The starting design was a nanobody against ParE, a plasmid stabilization system protein from Brevundimonas. It sat along a target helix, with all three CDR loops taking part. All structures and binding effects described here were computed, not measured.

Target sequence: MKVRLSAQARTDLLGHIAWLDDRSPSAADRAEAAIYLAIDLLTLFPLSGSSCADSTRQFPVRFGRDGYVLRYQVMPDHLLVRRIFHSRQERD

Starting nanobody, numbered sequentially: EVQLVESGGGLVQAGGSLGLSCSASGLISSNAIMGWYRQAPGKQREFVARIFGGFSTKYADTVKGRFTISRDNAKNTVYLQMNSLKPEDTAVYYCSSISALQGEYWGQGTLVTVSS

Computed backbone of the complex, before any changes:
Amino acid sequence: MKVRLSAQARTDLLGHIAWLDDRSPSAADRAEAAIYLAIDLLTLFPLSGSSCADSTRQFPVRFGRDGYVLRYQVMPDHLLVRRIFHSRQERD
Amino acid sequence: EVQLVESGGGLVQAGGSLGLSCSASGLISSNAIMGWYRQAPGKQREFVARIFGGFSTKYADTVKGRFTISRDNAKNTVYLQMNSLKPEDTAVYYCSSISALQGEYWGQGTLVTVSS
Repeated sequence: MKVRLSAQARTDLLGHIAWLDDRSPSAADRAEAAIYLAIDLLTLFPLSGSSCADSTRQFPVRFGRDGYVLRYQVMPDHLLVRRIFHSRQERD
Repeated sequence: EVQLVESGGGLVQAGGSLGLSCSASGLISSNAIMGWYRQAPGKQREFVARIFGGFSTKYADTVKGRFTISRDNAKNTVYLQMNSLKPEDTAVYYCSSISALQGEYWGQGTLVTVSS
């Protein structure tokens, strides 16, 4: 299954990685890898996330104490990652 | 089961170019994280480049602007184009693959020697 990131999801990712990179470049690398591995898993098991509004789903990415949450949508021919939130970030 | 085989290593003069390829056999996710690492004599293995899918790339600072990673999913192959080579790029270059279901795999490496 193909993967696409929305413009906002790309911005979300870059922001999270930049924040970590300022503090620990190795943590930034590991967080990025954890996010992409979660996305890879979702392409194999797209219904693993919890249902949300607007035909979206959410999937937790464990990393450190807090981690991230993927907001995504299963399209007919690809998985669309809509947002990448920090675990305690407000989700709209 | 996945096997990774690097090729394209050899001897090249400083300032020259060299292209490496890594062929993956077996079932590998098109969304696996594919990467290149290198190990110089007496040094620890270090990150060179990584690609997720066909669009998200990352490079070590020491190679930015000179090296390019790319992936051809139809051929199940990852490439590393190395330009403006320096003697300090001399190392054994390793291909890696990381995926959610299959875990982490490494190739046996290909030697790149850059002479001054």

In CDR1, S29 hydrogen-bonded to target D40, N31 to T43 and the M1 backbone, and I33 lay against A33, Y36 and L37. In CDR2, F52 and S56 met target Y36, F55 reached L5 on a strand, and R50 and K58 formed salt bridges with D29 and E32. In CDR3, I98, A100 and L101 covered target L37, L41, L44 and F45.

## Variant 1: S29L and F52L

With S29L and F52L introduced, predicted affinity fell sharply. The variant could not be placed reliably on the target. Leucine cannot make serine's hydrogen bond to target D40, and offers Y36 and I39 less surface than phenylalanine, so either replacement could have hurt. The starting design remained the parent.

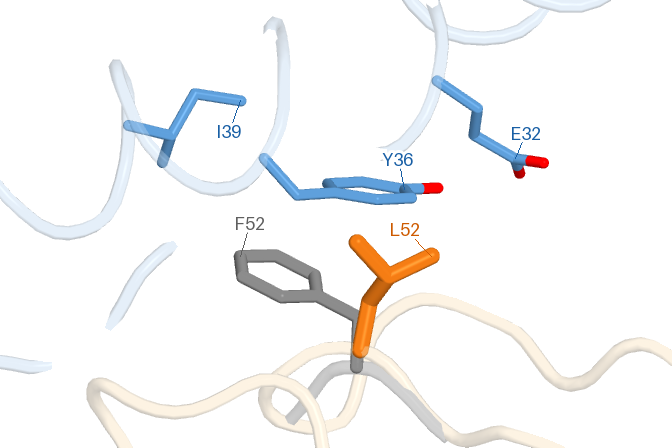
F52L laid onto the parent's pose near target E32, Y36 and I39, with the old side chain gray, the new one orange and target residues blue. In every panel, a dashed line is a polar contact in that particular model; the description keeps to bonds found in a majority of the models.

## Variant 2: N31Q and F55W

The pairing of N31Q and F55W is worth a look, because it was predicted to impair binding. Tryptophan kept the contact with target L5 and added R10 and Y36. Glutamine touched V3 and D40 but lacked asparagine's hydrogen bonds to M1 and T43, a loss that may have outweighed the larger ring.

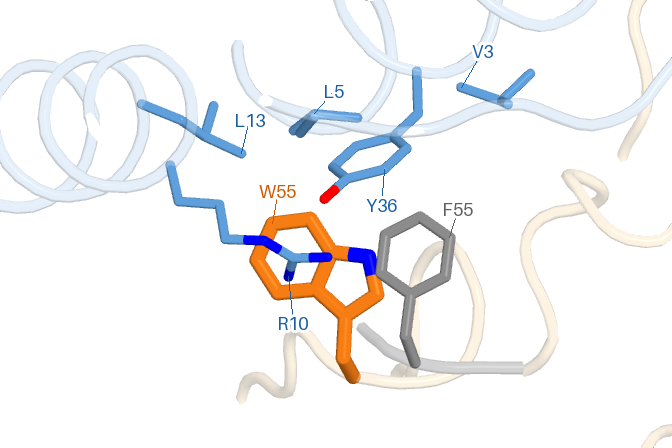
F55W near target L5, R10 and Y36.

## Variant 3: R50L and A100I

On this prediction, R50L with A100I would make binding much weaker. No dependable pose emerged. Leucine removed the charge that had paired with target D29 and E32, while branched isoleucine may have crowded the spot where A100's backbone bonded to D40.

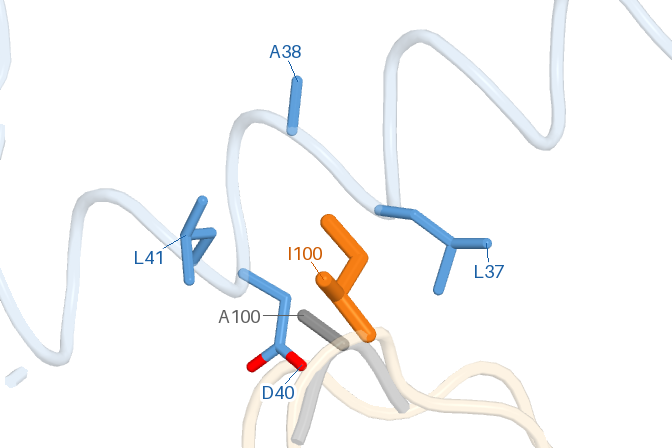
A100I laid onto the parent's pose near target L37, D40 and L41.

## Variant 4: F55L and S56K

With F55L and S56K in CDR2, modelled affinity dropped steeply, and the binder's position became uncertain. The parent had a ring against target L5 and a hydroxyl bonded to Y36. Both were gone, and lysine may also have put positive charge uncomfortably near target R10.

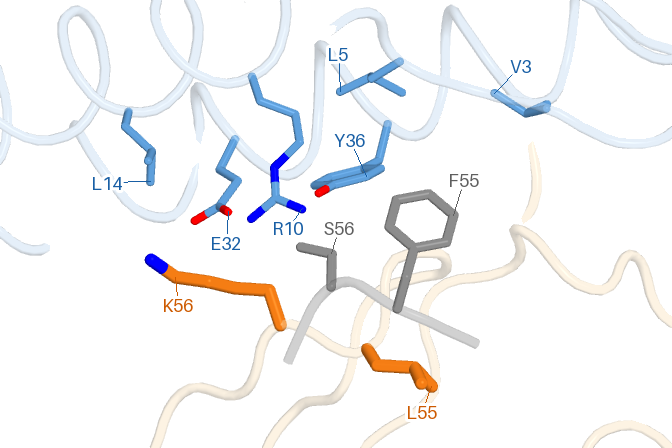
F55L and S56K near target L5, R10, E32 and Y36.

## Variant 5: R50S and I98R

R50S with I98R deserves a look, because it improved predicted binding. Serine gave up the salt bridges to target D29 and E32 and made no lasting contact. Arginine in CDR3 lay against target L37 as isoleucine had, presumably using its hydrocarbon stem. Binder S56 also lost its packing against Y36.

These contacts do not explain the gain, but the R50 salt bridges were evidently dispensable in this combination. The variant became the parent.

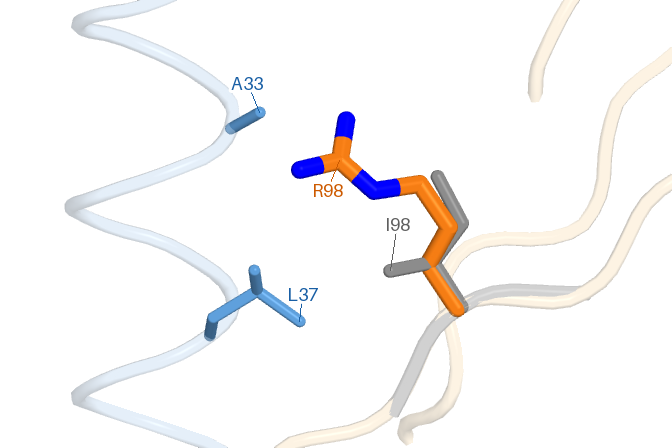
I98R near target A33 and L37.

## Variant 6: G53A

By this prediction, G53A would leave binding about the same. Neither glycine nor alanine at this CDR2 position held a contact with the target, so the added methyl group apparently had little to gain or disturb. The parent kept its glycine.

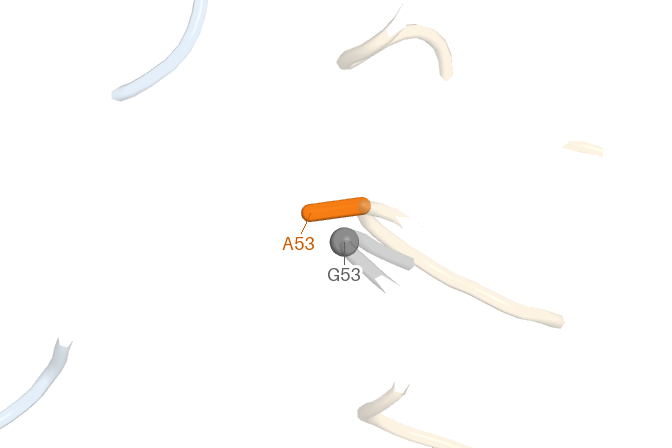
G53A, with no target residue close enough to be drawn.

## Variant 7: G54D

With G54D introduced, predicted affinity rose. Glycine had made no stable contact, whereas aspartate formed a salt bridge with target R10, hydrogen-bonded to Y36 and rested against L5 and Y36. Nearby, binder F55 left L5, and F52 traded I39 for E32. An acid probably suited this site because it could engage both a positive charge and the tyrosine. G54D was carried forward.

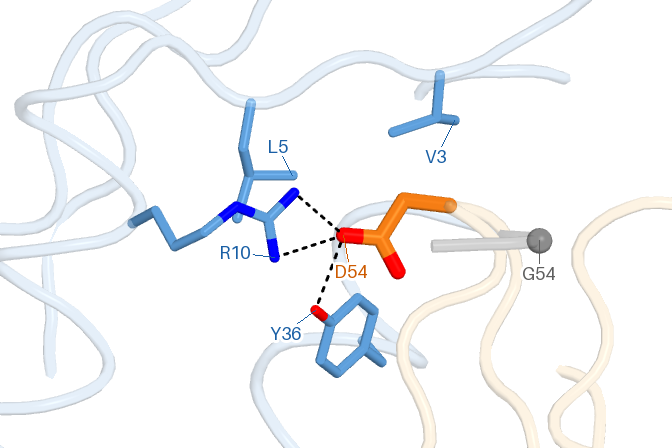
G54D near target L5, R10 and Y36, with the old binder laid onto the new pose.

## Variant 8: S56D

S56D merits attention, because it was computed to weaken binding. Like serine, aspartate hydrogen-bonded to target Y36, and it added packing there and a salt bridge to R10. But binder D54 lost its own hold on R10 and L5, and the new acid sat close to target E32. It seems to have taken over an existing salt bridge while adding repulsion.

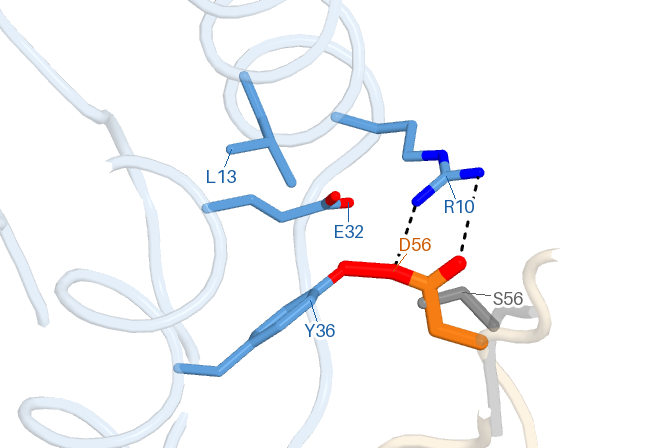
S56D near target R10, E32 and Y36.

## Variant 9: G53A and D54F

On this prediction, G53A with D54F would make binding far weaker. The complex had no trustworthy arrangement. Phenylalanine could replace neither aspartate's salt bridge to target R10 nor its hydrogen bond to Y36. That makes D54F the likelier cause, although G53A had been neutral only in an earlier parent, and G53 now grazed Y36.

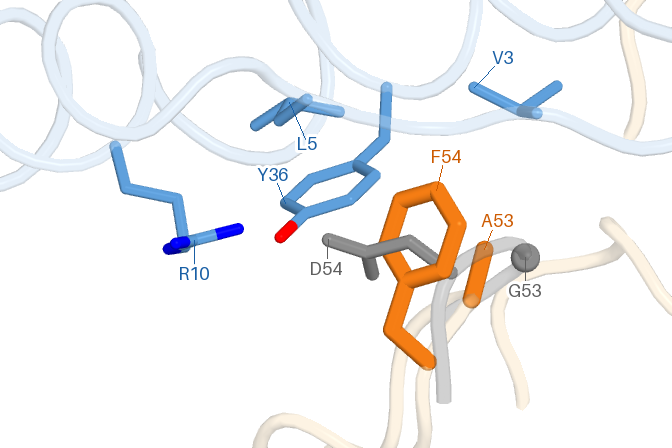
G53A and D54F near target L5, R10 and Y36.

## Variant 10: I33L and G53P

With I33L and G53P introduced, expected affinity fell a long way, and no clear pose was found. Binder I33 had fitted against target A33, Y36 and L37, where leucine's different branching might sit poorly. Proline could equally have forced the CDR2 backbone out of shape beside D54.

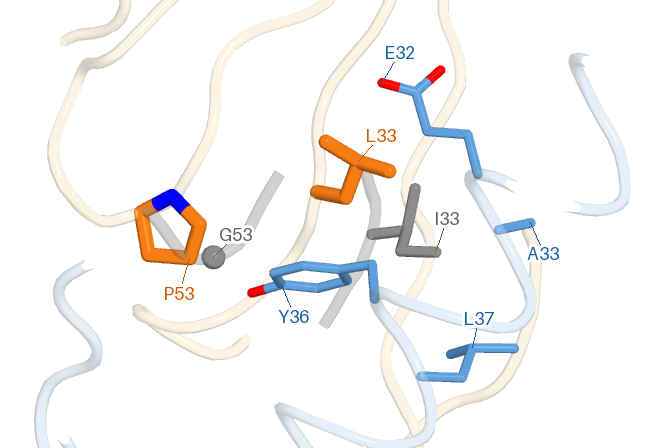
I33L and G53P near target A33, Y36 and L37.

## Variant 11: A32P and S56L

A32P with S56L is worth a look, because it greatly improved predicted binding. Leucine exchanged serine's hydrogen bond to target Y36 for nonpolar contact with both Y36 and L5. Binder F52 moved back from E32 to I39, while D54 lost its packing against L5 and N31 its packing against D40. Proline, like alanine, only brushed target D40.

Leucine plausibly suited the greasy surface between helix and strand, and proline may have stiffened CDR1, but their contributions were not separated. Both entered the parent.

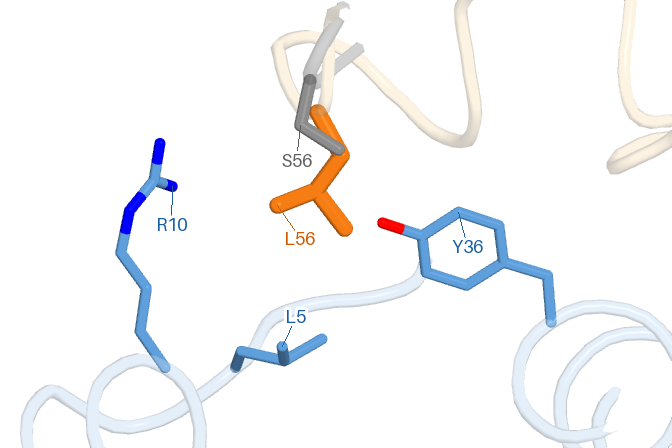
S56L near target L5, R10 and Y36.

## Variant 12: K58R and A100L

As modelled, K58R with A100L would make binding much weaker. Arginine preserved lysine's salt bridges to target D29 and E32. Leucine touched L37 and L41 but lost A100's backbone hydrogen bond to D40, and neighboring L101 came away from L44. Although binder N31 gained contact with D40, the pattern suggests that extra bulk displaced CDR3.

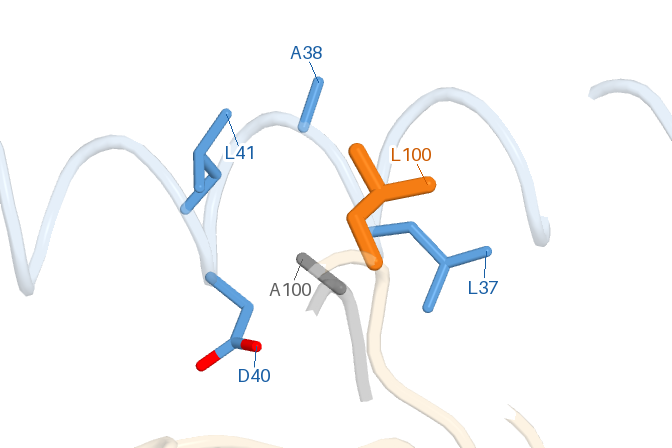
A100L near target L37, D40 and L41.

## Variant 13: S29N

With S29N alone, computed affinity fell. Serine had hydrogen-bonded to target D40, while asparagine merely skimmed L44. A new backbone bond from binder N31 to D40 did not make up the difference. The short hydroxyl seems to have had a reach and geometry that the amide could not reproduce.

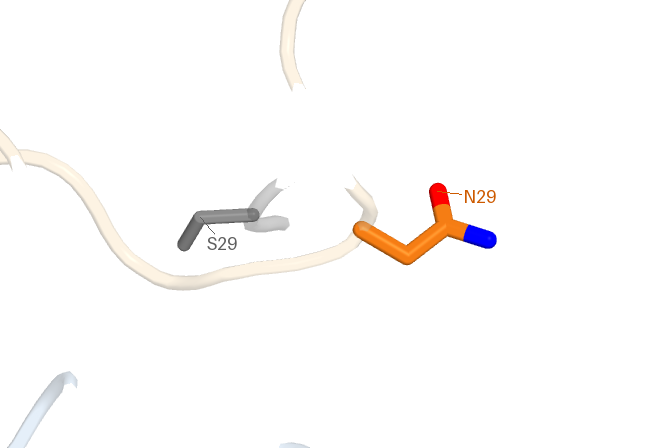
S29N, with the old binder laid onto the new pose and no target residue close enough to be drawn.

## Variant 14: S29A and R98G

S29A with R98G is notable, because it severely impaired predicted binding. The binder had no convincing placement. Alanine lacked the hydroxyl that bonded to target D40, and glycine left no side chain to cover L37, perhaps loosening CDR3 as well. Either loss could have mattered.

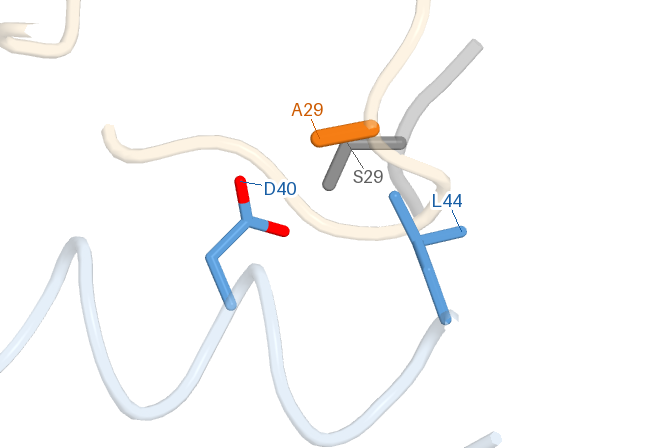
S29A laid onto the parent's pose near target D40 and L44.

## Variant 15: F52W and A100Q

On this prediction, F52W with A100Q would weaken binding substantially. Tryptophan kept target Y36 and I39 and reached V3 and L5, but binder L56 lost L5. Binder N31 gained contact with D40 while losing its bond to T43. Glutamine retained L41 but, like leucine before it, lacked A100's backbone bond to D40. The larger side chains may have disrupted more than they added.

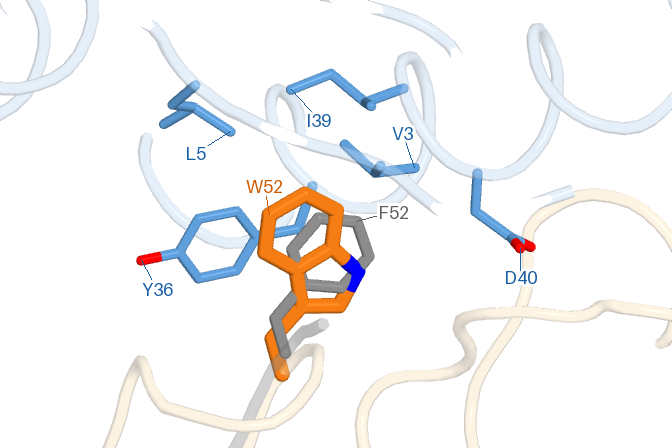
F52W near target V3, L5, Y36 and I39.

## Variant 16: F52L and L101F

With F52L and L101F introduced, predicted affinity dropped heavily, leaving the pose unresolved. The ring against target Y36 and I39 was removed, and a bulkier residue replaced the leucine touching L44. F52L had also featured in variant 1, which hints that the ring mattered, though it was never changed alone.

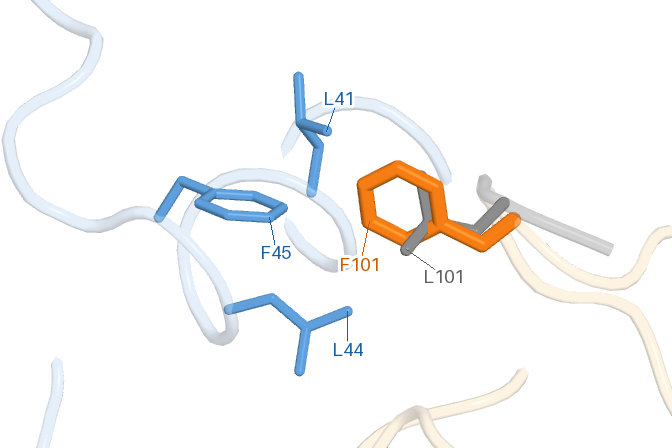
L101F near target L41, L44 and F45.

## Variant 17: S29H and N31F

S29H with N31F is worth examining, because it was predicted to impair binding badly. No reliable complex emerged. Rings replaced the small polar CDR1 residues that had bonded to target D40, T43 and the M1 backbone, probably sacrificing those bonds and crowding the helix.

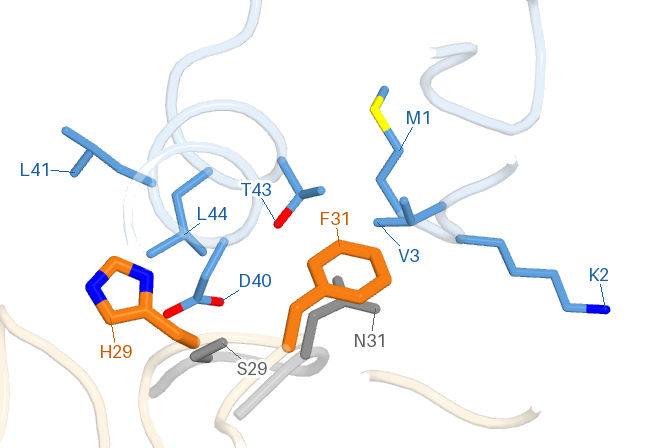
S29H and N31F laid onto the parent's pose near target M1, V3, D40 and T43.

## The final design and what ParE wants

The best design was variant 11, carrying A32P, R50S, G54D, S56L and I98R. Its predicted binding was far better than the start's, with a confidently modelled interface. In the final model, binder D54 paired with target K2 rather than R10, so its exact partner is uncertain.

Final sequence: EVQLVESGGGLVQAGGSLGLSCSASGLISSNPIMGWYRQAPGKQREFVASIFGDFLTKYADTVKGRFTISRDNAKNTVYLQMNSLKPEDTAVYYCSSRSALQGEYWGQGTLVTVSS

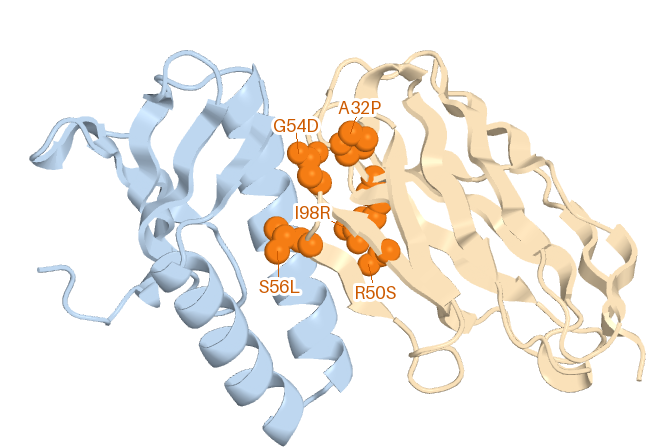
The final complex, with the target pale blue, the binder pale orange and side chains that differ from the start as orange spheres.

The predictions favor a nonpolar core around target Y36: binder I33 against A33, Y36 and L37, F52 against Y36 and I39, and L56 bridging Y36 and L5. In CDR3, they favor a side chain at 98 long enough to cover L37, a small residue at 100 whose backbone can reach D40, and leucine at 101 against L44.

Around that core, they favor short polar residues: S29 for target D40, and N31 for T43 and the M1 backbone. They also favor an acid at binder position 54, near target K2 and R10, and retain K58 opposite D29 and E32.

They argue against a charge at binder position 56, bulk at 100, and replacing S29, N31 or F52, although only S29N and S56D isolated such penalties. Added contacts tended to accompany weaker predicted binding when they came at the expense of the short hydrogen bonds to D40 and T43.